The target was a STAS domain-containing protein from Streptomyces.

Target sequence: MPPSYEPLHVEIVSLRDHVLVRVRGELDCDTGPDLFATLAPLAHHRVELDFSQVHFMDSTGLNILRSQRRASRQAGGDLCLRLYTPPVRRVLDVTRTFDYLTAPCDA

Starting nanobody, numbered sequentially along the chain: EVQLVESGGGLVQPGGSLRLSCAASDYISSLLFVGWYRQAPGKGREFVAAIFSDGSTSYADSVKGRFTISRDNSKNTVYLQMNSLRAEDTAVYYCAALPSRYVSRPYWGQGTQVTVSS

Structure prediction before any mutation:
Amino acid sequence: MPPSYEPLHVEIVSLRDHVLVRVRGELDCDTGPDLFATLAPLAHHRVELDFSQVHFMDSTGLNILRSQRRASRQAGGDLCLRLYTPPVRRVLDVTRTFDYLTAPCDA
Amino acid sequence: EVQLVESGGGLVQPGGSLRLSCAASDYISSLLFVGWYRQAPGKGREFVAAIFSDGSTSYADSVKGRFTISRDNSKNTVYLQMNSLRAEDTAVYYCAALPSRYVSRPYWGQGTQVTVSS
Repeated sequence: MPPSYEPLHVEIVSLRDHVLVRVRGELDCDTGPDLFATLAPLAHHRVELDFSQVHFMDSTGLNILRSQRRASRQAGGDLCLRLYTPPVRRVLDVTRTFDYLTAPCDA
Repeated sequence: EVQLVESGGGLVQPGGSLRLSCAASDYISSLLFVGWYRQAPGKGREFVAAIFSDGSTSYADSVKGRFTISRDNSKNTVYLQMNSLRAEDTAVYYCAALPSRYVSRPYWGQGTQVTVSS
């Protein structure tokens, strides 16, 4: 059976106080709005992102993650990046956002 | 595929009220969440409010206390009651649904215009 060819796939594994969101594929200006729409309603939750199957991320994707972490903390939740790939890590390193985004969720 | 149709937009004075409706082609109780988003001219799409299958709700800080999201399962419709409207609430309002935890993308409506102007 061939794998999914969708450019981005998002799975919500748990939907309680502690939410795990698995993301696969590419995160860019075309797919970012769908991830945004999925994450924004979860701002009051403690959300942990599994990006272990995200093979590309650009500045649009990064801005979504940064903005959502800020919004989630303001709403009483949090969002953190738990797992990632070398391409994602490189973006976080170049932009100096690695520590901010990978710091464990406080909530 | 879930189809969503927004209605209820219009022109309203500052301080006024509107109720938006989002009618779904599938049972709304089976959708993981239905949310409202808005987009003002020249700006990115913003989150407004969402209601989850278990009835819990989430609101953006900018609308908390003024807007209320609700649903009527018998009419297969999600509502956004908007009170104390301000000029900055002027936007096209979109509803979106995430049908299940395993869907790769939400389904979007076509939008309804809300204009707050004296």

All structures and binding outcomes here were computed, and none was checked by experiment.

## Candidate 1: S58H, L98S, V103L

Swapping S58H into the nanobody's CDR2 and L98S and V103L into CDR3 made it less likely to bind, by the model. H58 lay against target P41, A43 and H44 but lacked the serine's hydrogen bond to the P41 backbone. S98 only grazed target I12, while L103 spread over target H9, V10, E11 and R24. Binder R101 lost its hold on target I12 and V13. No swap could be blamed individually, and the starting sequence remained the parent, the best design so far.

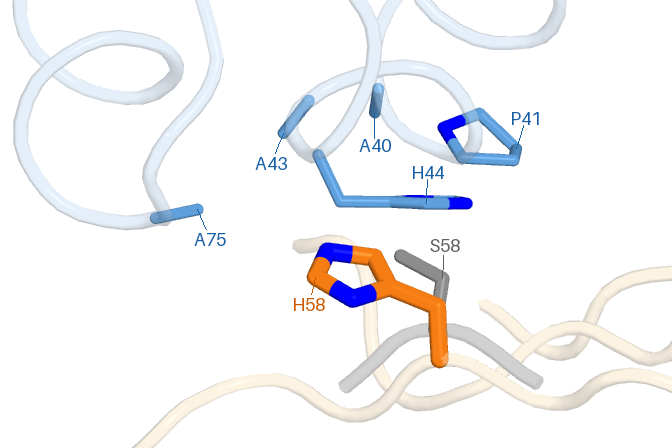
S58H near target P41, A43 and H44, with the old side chain in gray, the new one in orange and target residues in blue. Each close-up shows one of several predicted models, with close polar atoms joined by dashes; a bond that most other predictions lack is treated as absent in the text.

## Candidate 2: S58D, Y102L, R105Y

The predicted effect of S58D in CDR2 with Y102L and R105Y in CDR3 was negative. D58 hydrogen-bonded to target H44 instead of P41. L102 still touched target E11, but the backbone hydrogen bond to H9 was gone. R105 had formed a salt bridge with target D34, which an uncharged tyrosine cannot do, and Y105 rested on target P7 instead. Any of these losses may have contributed.

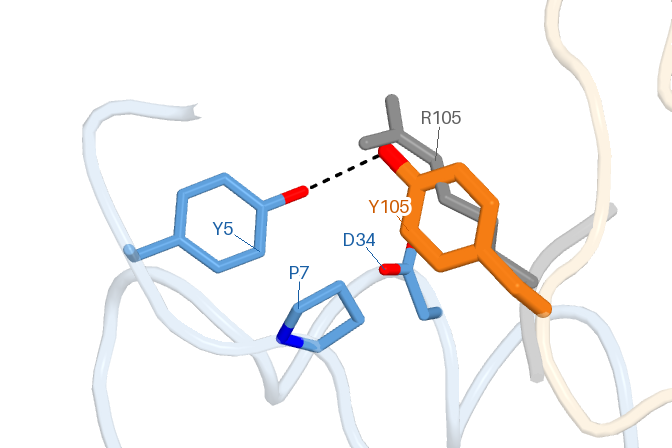
R105Y with target Y5, P7 and D34.

## Candidate 3: T57E, V103G, P106K

With T57E in CDR2 and V103G and P106K in CDR3, the nanobody was far less likely to bind, by the model. It could not be placed reliably on the target, so the new contacts were unknown. In the parent, T57 and V103 had only brushed target H44 and V10, while P106 sat against D34. Adding a glycine and removing a proline may have left CDR3 too flexible, though the new charges could also have mattered.

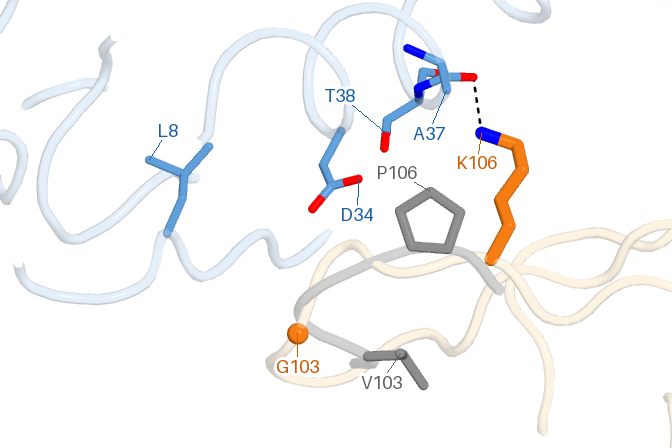
P106K and V103G with target L8, D34, A37 and T38.

## Candidate 4: Y102F, V103L, S104Y

The neighboring CDR3 swaps Y102F, V103L and S104Y had a negative predicted effect. F102 stayed against target E11 without the backbone hydrogen bond to H9, and L103 merely skimmed target H9 and V10. Y104 leaned on target E6, to which the serine had hydrogen-bonded. Binder R101 also lost its bond to the target V13 backbone. The loop appeared to have given up polar contacts for little extra packing.

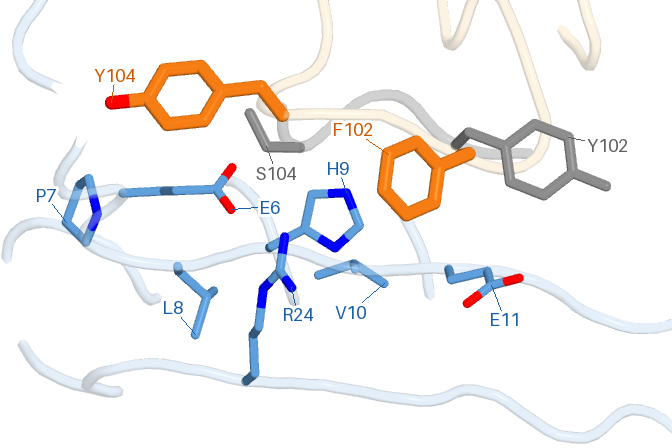
S104Y and Y102F beside target E6, H9, V10 and E11.

## Candidate 5: F33Y

On its own, F33Y in CDR1 left the design less likely to bind, by the model. The tyrosine kept the phenylalanine's packing against target T38 and P41 and added hydrogen bonds to the backbone of A37 and T38, so the contacts did not explain the decline. Possibly, taking a hydroxyl out of water and fitting it against this helix cost more than the bonds returned.

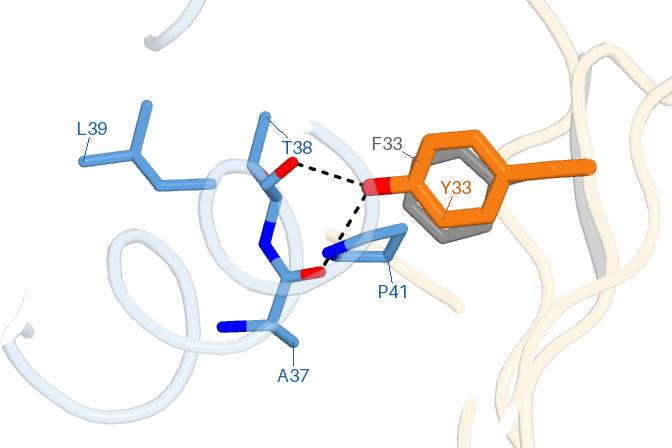
F33Y against target A37, T38 and P41.

## Candidate 6: F52N, S104D

Pairing F52N in CDR2 with S104D in CDR3 had a strongly negative predicted effect. F52 had covered target P41 and L42, whereas the small, polar asparagine barely reached H44. D104 hydrogen-bonded to target H9 in place of E6, a glutamate that would tend to repel it. Binder L32, S58 and R101 lost contacts too. Uncovering the hydrophobic patch was a plausible cause, but the swaps were not tested separately.

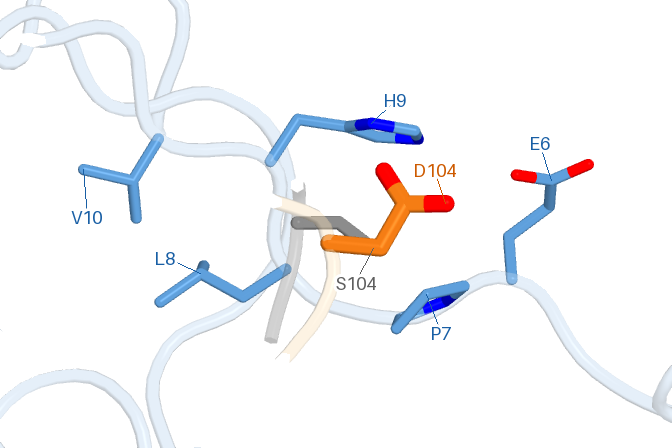
S104D near target E6, P7 and H9.

## Candidate 7: R101L

The single CDR3 swap R101L made binding less likely, by the model. The arginine had lain against target I12 and hydrogen-bonded to the backbone of I12 and V13. Leucine made no lasting contact, and binder L32 came away from target L15. Even the backbone-to-backbone bond vanished, although leucine could in principle form it, suggesting that the arginine side chain helped position this parent's loop.

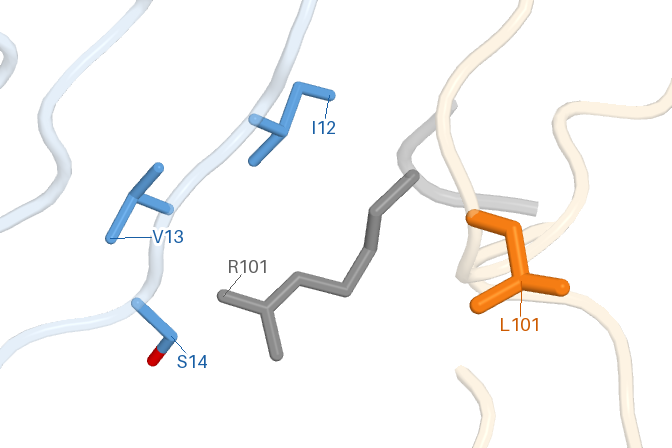
R101L beside target I12, V13 and S14.

## Candidate 8: S58T, L98W

S58T in CDR2 together with L98W in CDR3 had an essentially neutral predicted effect. T58 stayed on target P41 and moved its hydrogen bond to H44. Where leucine had only brushed the target, W98 lay against A37 and T38 and hydrogen-bonded to T38. Meanwhile, contacts from binder L32, Y37 and R101 to target L15, F36 and V13, respectively, disappeared. Gains and losses may have cancelled, and the parent was kept.

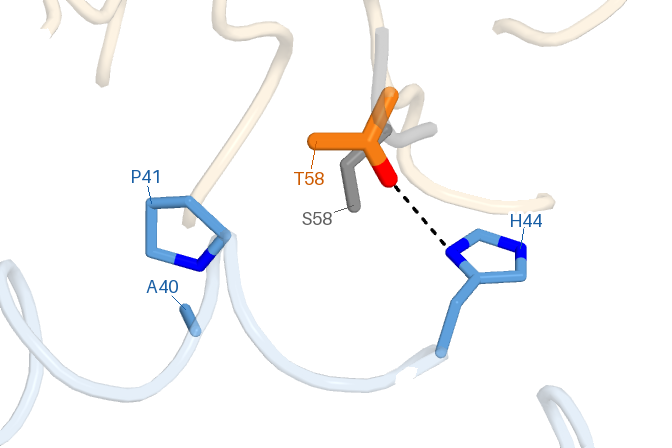
S58T with target A40, P41 and H44.

## Candidate 9: T57S

After T57S in CDR2, the nanobody was about as likely to bind as before, by the model. The threonine had only glanced off target H44, and the serine made no consistent contact. The missing methyl group seemed unimportant at this edge of the interface, and the swap was not carried forward.

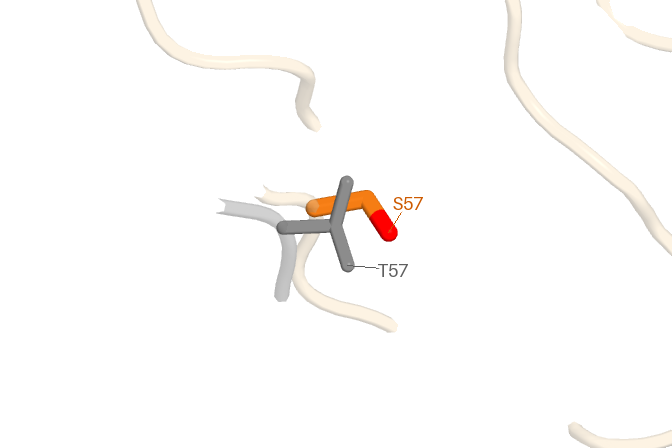
T57S, with no target residue close enough to be drawn.

## Candidate 10: L32I

The predicted effect of L32I in CDR1 was negligible. Leucine and isoleucine, hydrophobic side chains of equal size, both rested against target L15. That contact apparently tolerated either branching pattern, and the starting sequence stayed on as the parent.

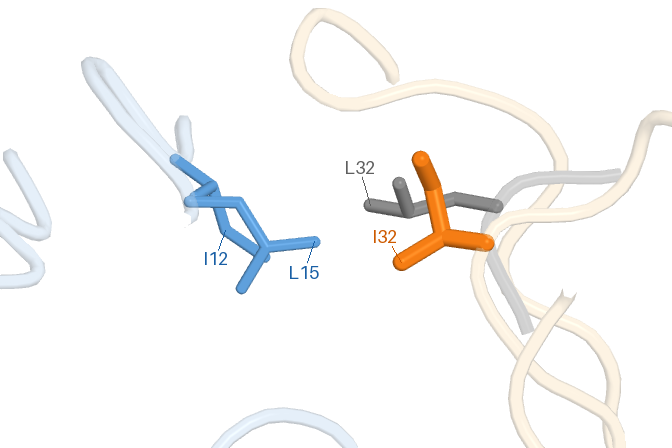
L32I near target I12 and L15.

## Candidate 11: Y102G

Y102G in CDR3 made the nanobody more likely to bind, by the model. The tyrosine had leaned on target E11, with a backbone hydrogen bond to H9, whereas glycine only grazed V10 and E11. However, binder L98 now settled against target V10 and I12, and binder L32 reached I12. Binder R101 left I12, and S58 stopped packing against target P41. Glycine probably let the loop rearrange so that hydrophobic side chains could cover the target strand. This candidate became the parent.

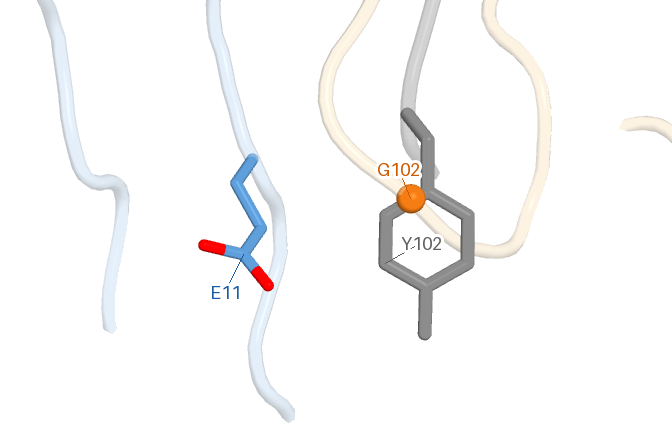
Y102G next to target E11.

## Candidate 12: F52Y, G102T

Introducing F52Y in CDR2 and G102T in CDR3 left the design much less likely to bind, by the model. Y52 hydrogen-bonded to the target P41 backbone but no longer covered L42, and T102 only skimmed target E11. Binder R101 regained its backbone bond with target I12, while binder L32, F33 and L98 lost their packing against target I12, T38 and V10, respectively. The added hydroxyl at 52, the reduced backbone freedom at 102, or both may have been responsible.

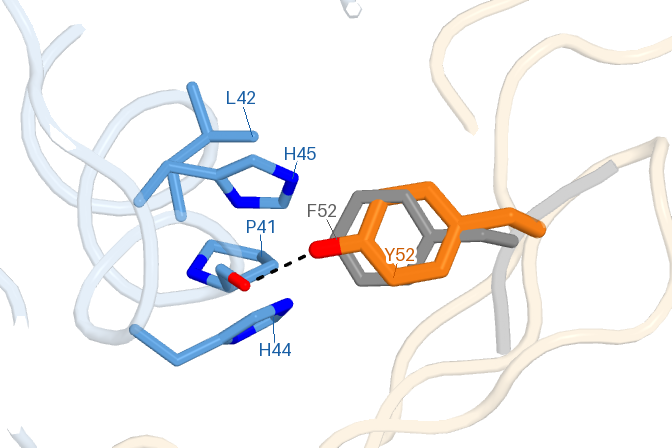
F52Y with target P41, L42, H44 and H45.

## Candidate 13: L98I, P99R, V103F

For the CDR3 swaps L98I, P99R and V103F, the predicted effect was positive. I98 kept the leucine's contacts with target V10 and I12, and neither residue at 99 engaged the target steadily. V103 had touched target H9 and E11, but the phenylalanine extended over V10, R22 and R24 as well. Binder R105 also reached target H9. A flat ring suits the long side chains lining a sheet, making F103 a likely contributor, though it was not isolated. All three swaps passed into the new parent.

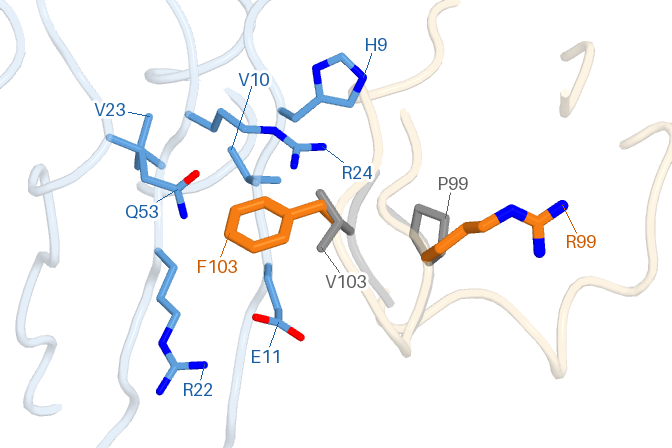
V103F and P99R, with target H9, V10, E11, R22 and R24.

## Candidate 14: R101P

By the model, R101P in CDR3 lowered the likelihood of binding. In this parent the arginine had no persistent target contact, whereas proline sat against target I12 and formed a backbone hydrogen bond with it. Binder F103 gained backbone bonds to target H9 and V10. Yet binder L32, F33 and I98 lost their packing against target I12, T38 and V10, respectively. The rigid proline may have imposed a loop shape that sacrificed more useful hydrophobic contacts.

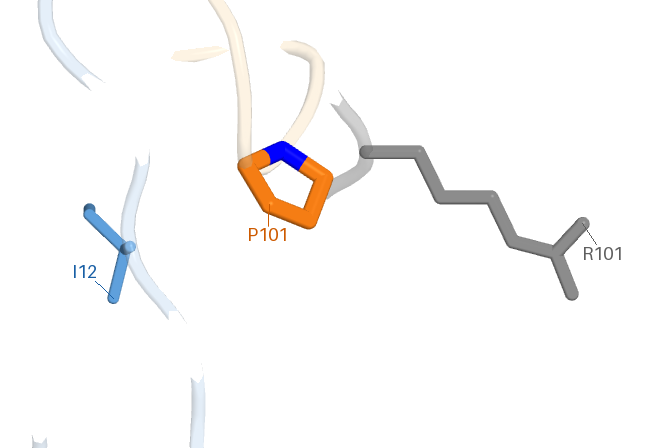
R101P beside target I12.

## Candidate 15: L32F, G102V, F103V

A negative predicted effect followed from L32F in CDR1 with G102V and F103V in CDR3. F32 stayed on target I12, and V102 touched the target as lightly as glycine had. V103 made a backbone bond with target V10 but lost the ring's broad coverage of the sheet. Binder R101 returned to target I12 as I98 left V10, and binder F47 came off target F36. This fitted a preference for glycine at 102 and a ring at 103, without separating the two.

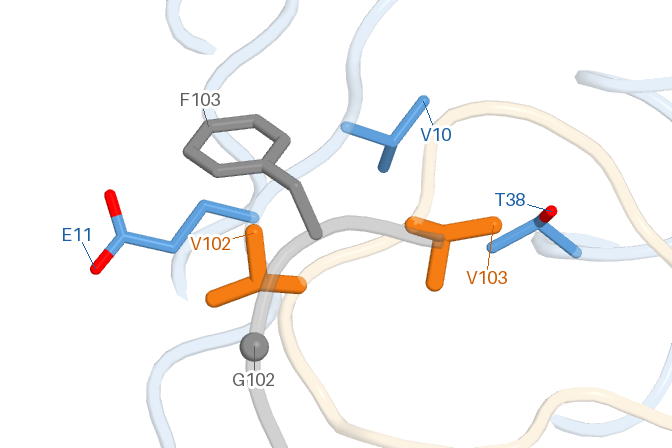
F103V and G102V near target V10, E11 and T38, with the old binder laid onto the new pose.

## Candidate 16: L31F

With L31F in CDR1, the likelihood of binding hardly moved, by the model. Neither side chain made sustained contact with the target, so the larger ring seemed to have nothing to engage. The parent was unchanged.

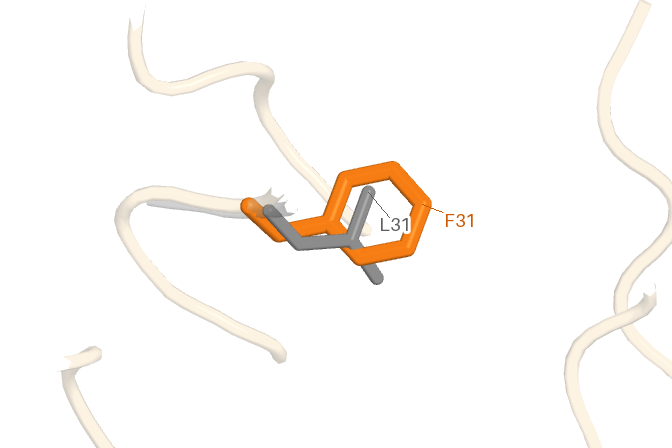
L31F, with no target residue near enough to be shown.

## Candidate 17: L31F, L32Y

Combining L31F with L32Y in CDR1 had a positive predicted effect. F31 again stayed clear of the target. Y32 kept the leucine's packing against target I12 and added a hydrogen bond to S14. Binder F33, F52 and F103 picked up target I12, H45 and V23, respectively, while R105 left H9. Since L31F alone had been neutral, L32Y probably drove the gain, pairing a ring with the hydrophobic residue and a hydroxyl with the nearby serine. Both swaps were carried forward.

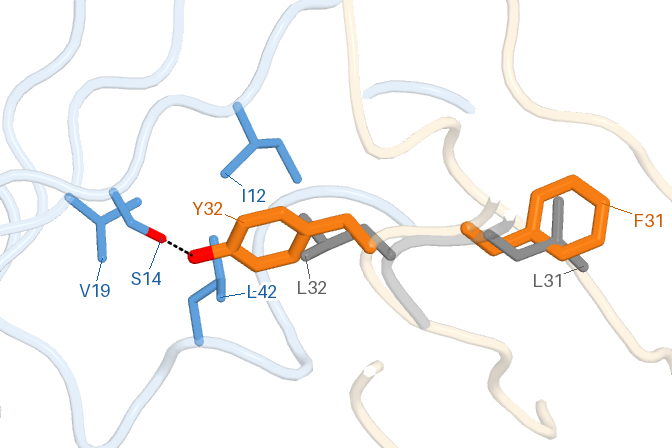
L32Y and L31F, with target I12, S14, V19 and L42.

## Candidate 18: S104L, R105Q

S104L and R105Q in CDR3 yielded a design less likely to bind, by the model. L104 preserved the serine's backbone bond with target V10, and Q105 touched target H9 as well as the arginine's partner, P7. Binder P106 gained target V10, while F33 lost I12. These small shifts did not clearly explain the outcome, and neither swap was kept.

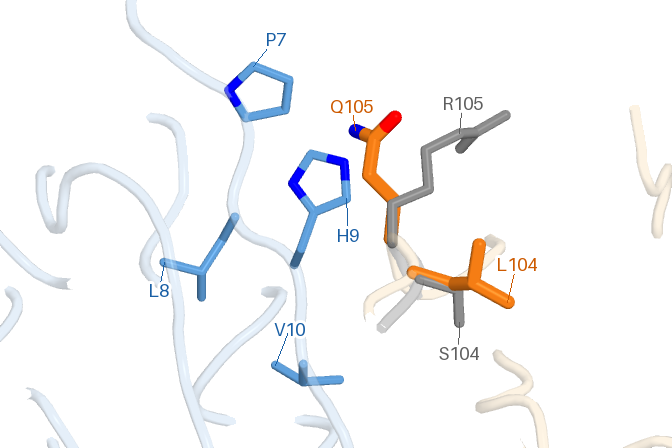
R105Q and S104L along target P7, L8, H9 and V10.

## The resulting design and what the target wants

Candidate 17 was the best overall, carrying L31F, L32Y, L98I, P99R, Y102G and V103F. It had a confidently predicted interface and was far more likely to bind than the starting nanobody, by the model.

Final sequence: EVQLVESGGGLVQPGGSLRLSCAASDYISSFYFVGWYRQAPGKGREFVAAIFSDGSTSYADSVKGRFTISRDNSKNTVYLQMNSLRAEDTAVYYCAAIRSRGFSRPYWGQGTQVTVSS

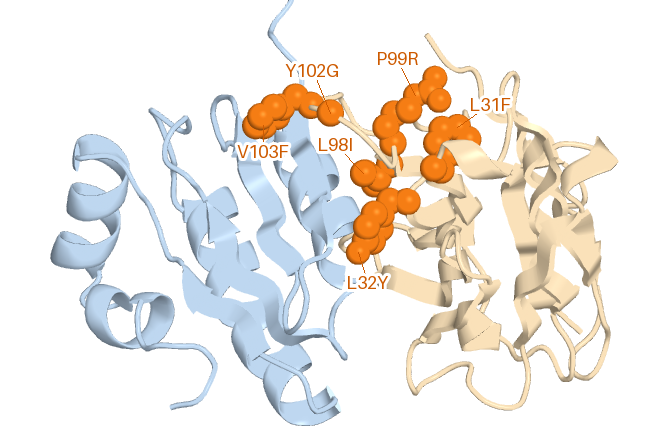
The whole final complex, with the target in pale blue, the binder in pale orange and the side chains that differ from the start as orange spheres.

The predictions favored hydrophobic cover over two areas of the target. Along the helix and loop from target P33 to L42, binder F33 and F52 worked with A50, P106 and the framework aromatics Y37, F47 and W108. The framework residues and A50 were never varied, so their importance was inferred from contacts alone. On the target's sheet, the favored arrangement had an aliphatic side chain at binder 98 over V10 and I12, a tyrosine at 32 reaching I12 and S14, and a phenylalanine at 103 spanning H9 to E11 and R22 to R24. Glycine at binder 102 appeared to permit this fit, with the backbone of binder S104 bonding to target V10.

The predictions disfavored tyrosine at binder 33 and leucine or proline in place of R101. Replacing F52, G102, S104 or R105 also fared poorly, though only in combined swaps. The modest changes tried at binder 31 and 57 mattered little. Above all, the predictions argued against gaining hydrogen bonds at the expense of packing over target V10, I12, T38 and L42.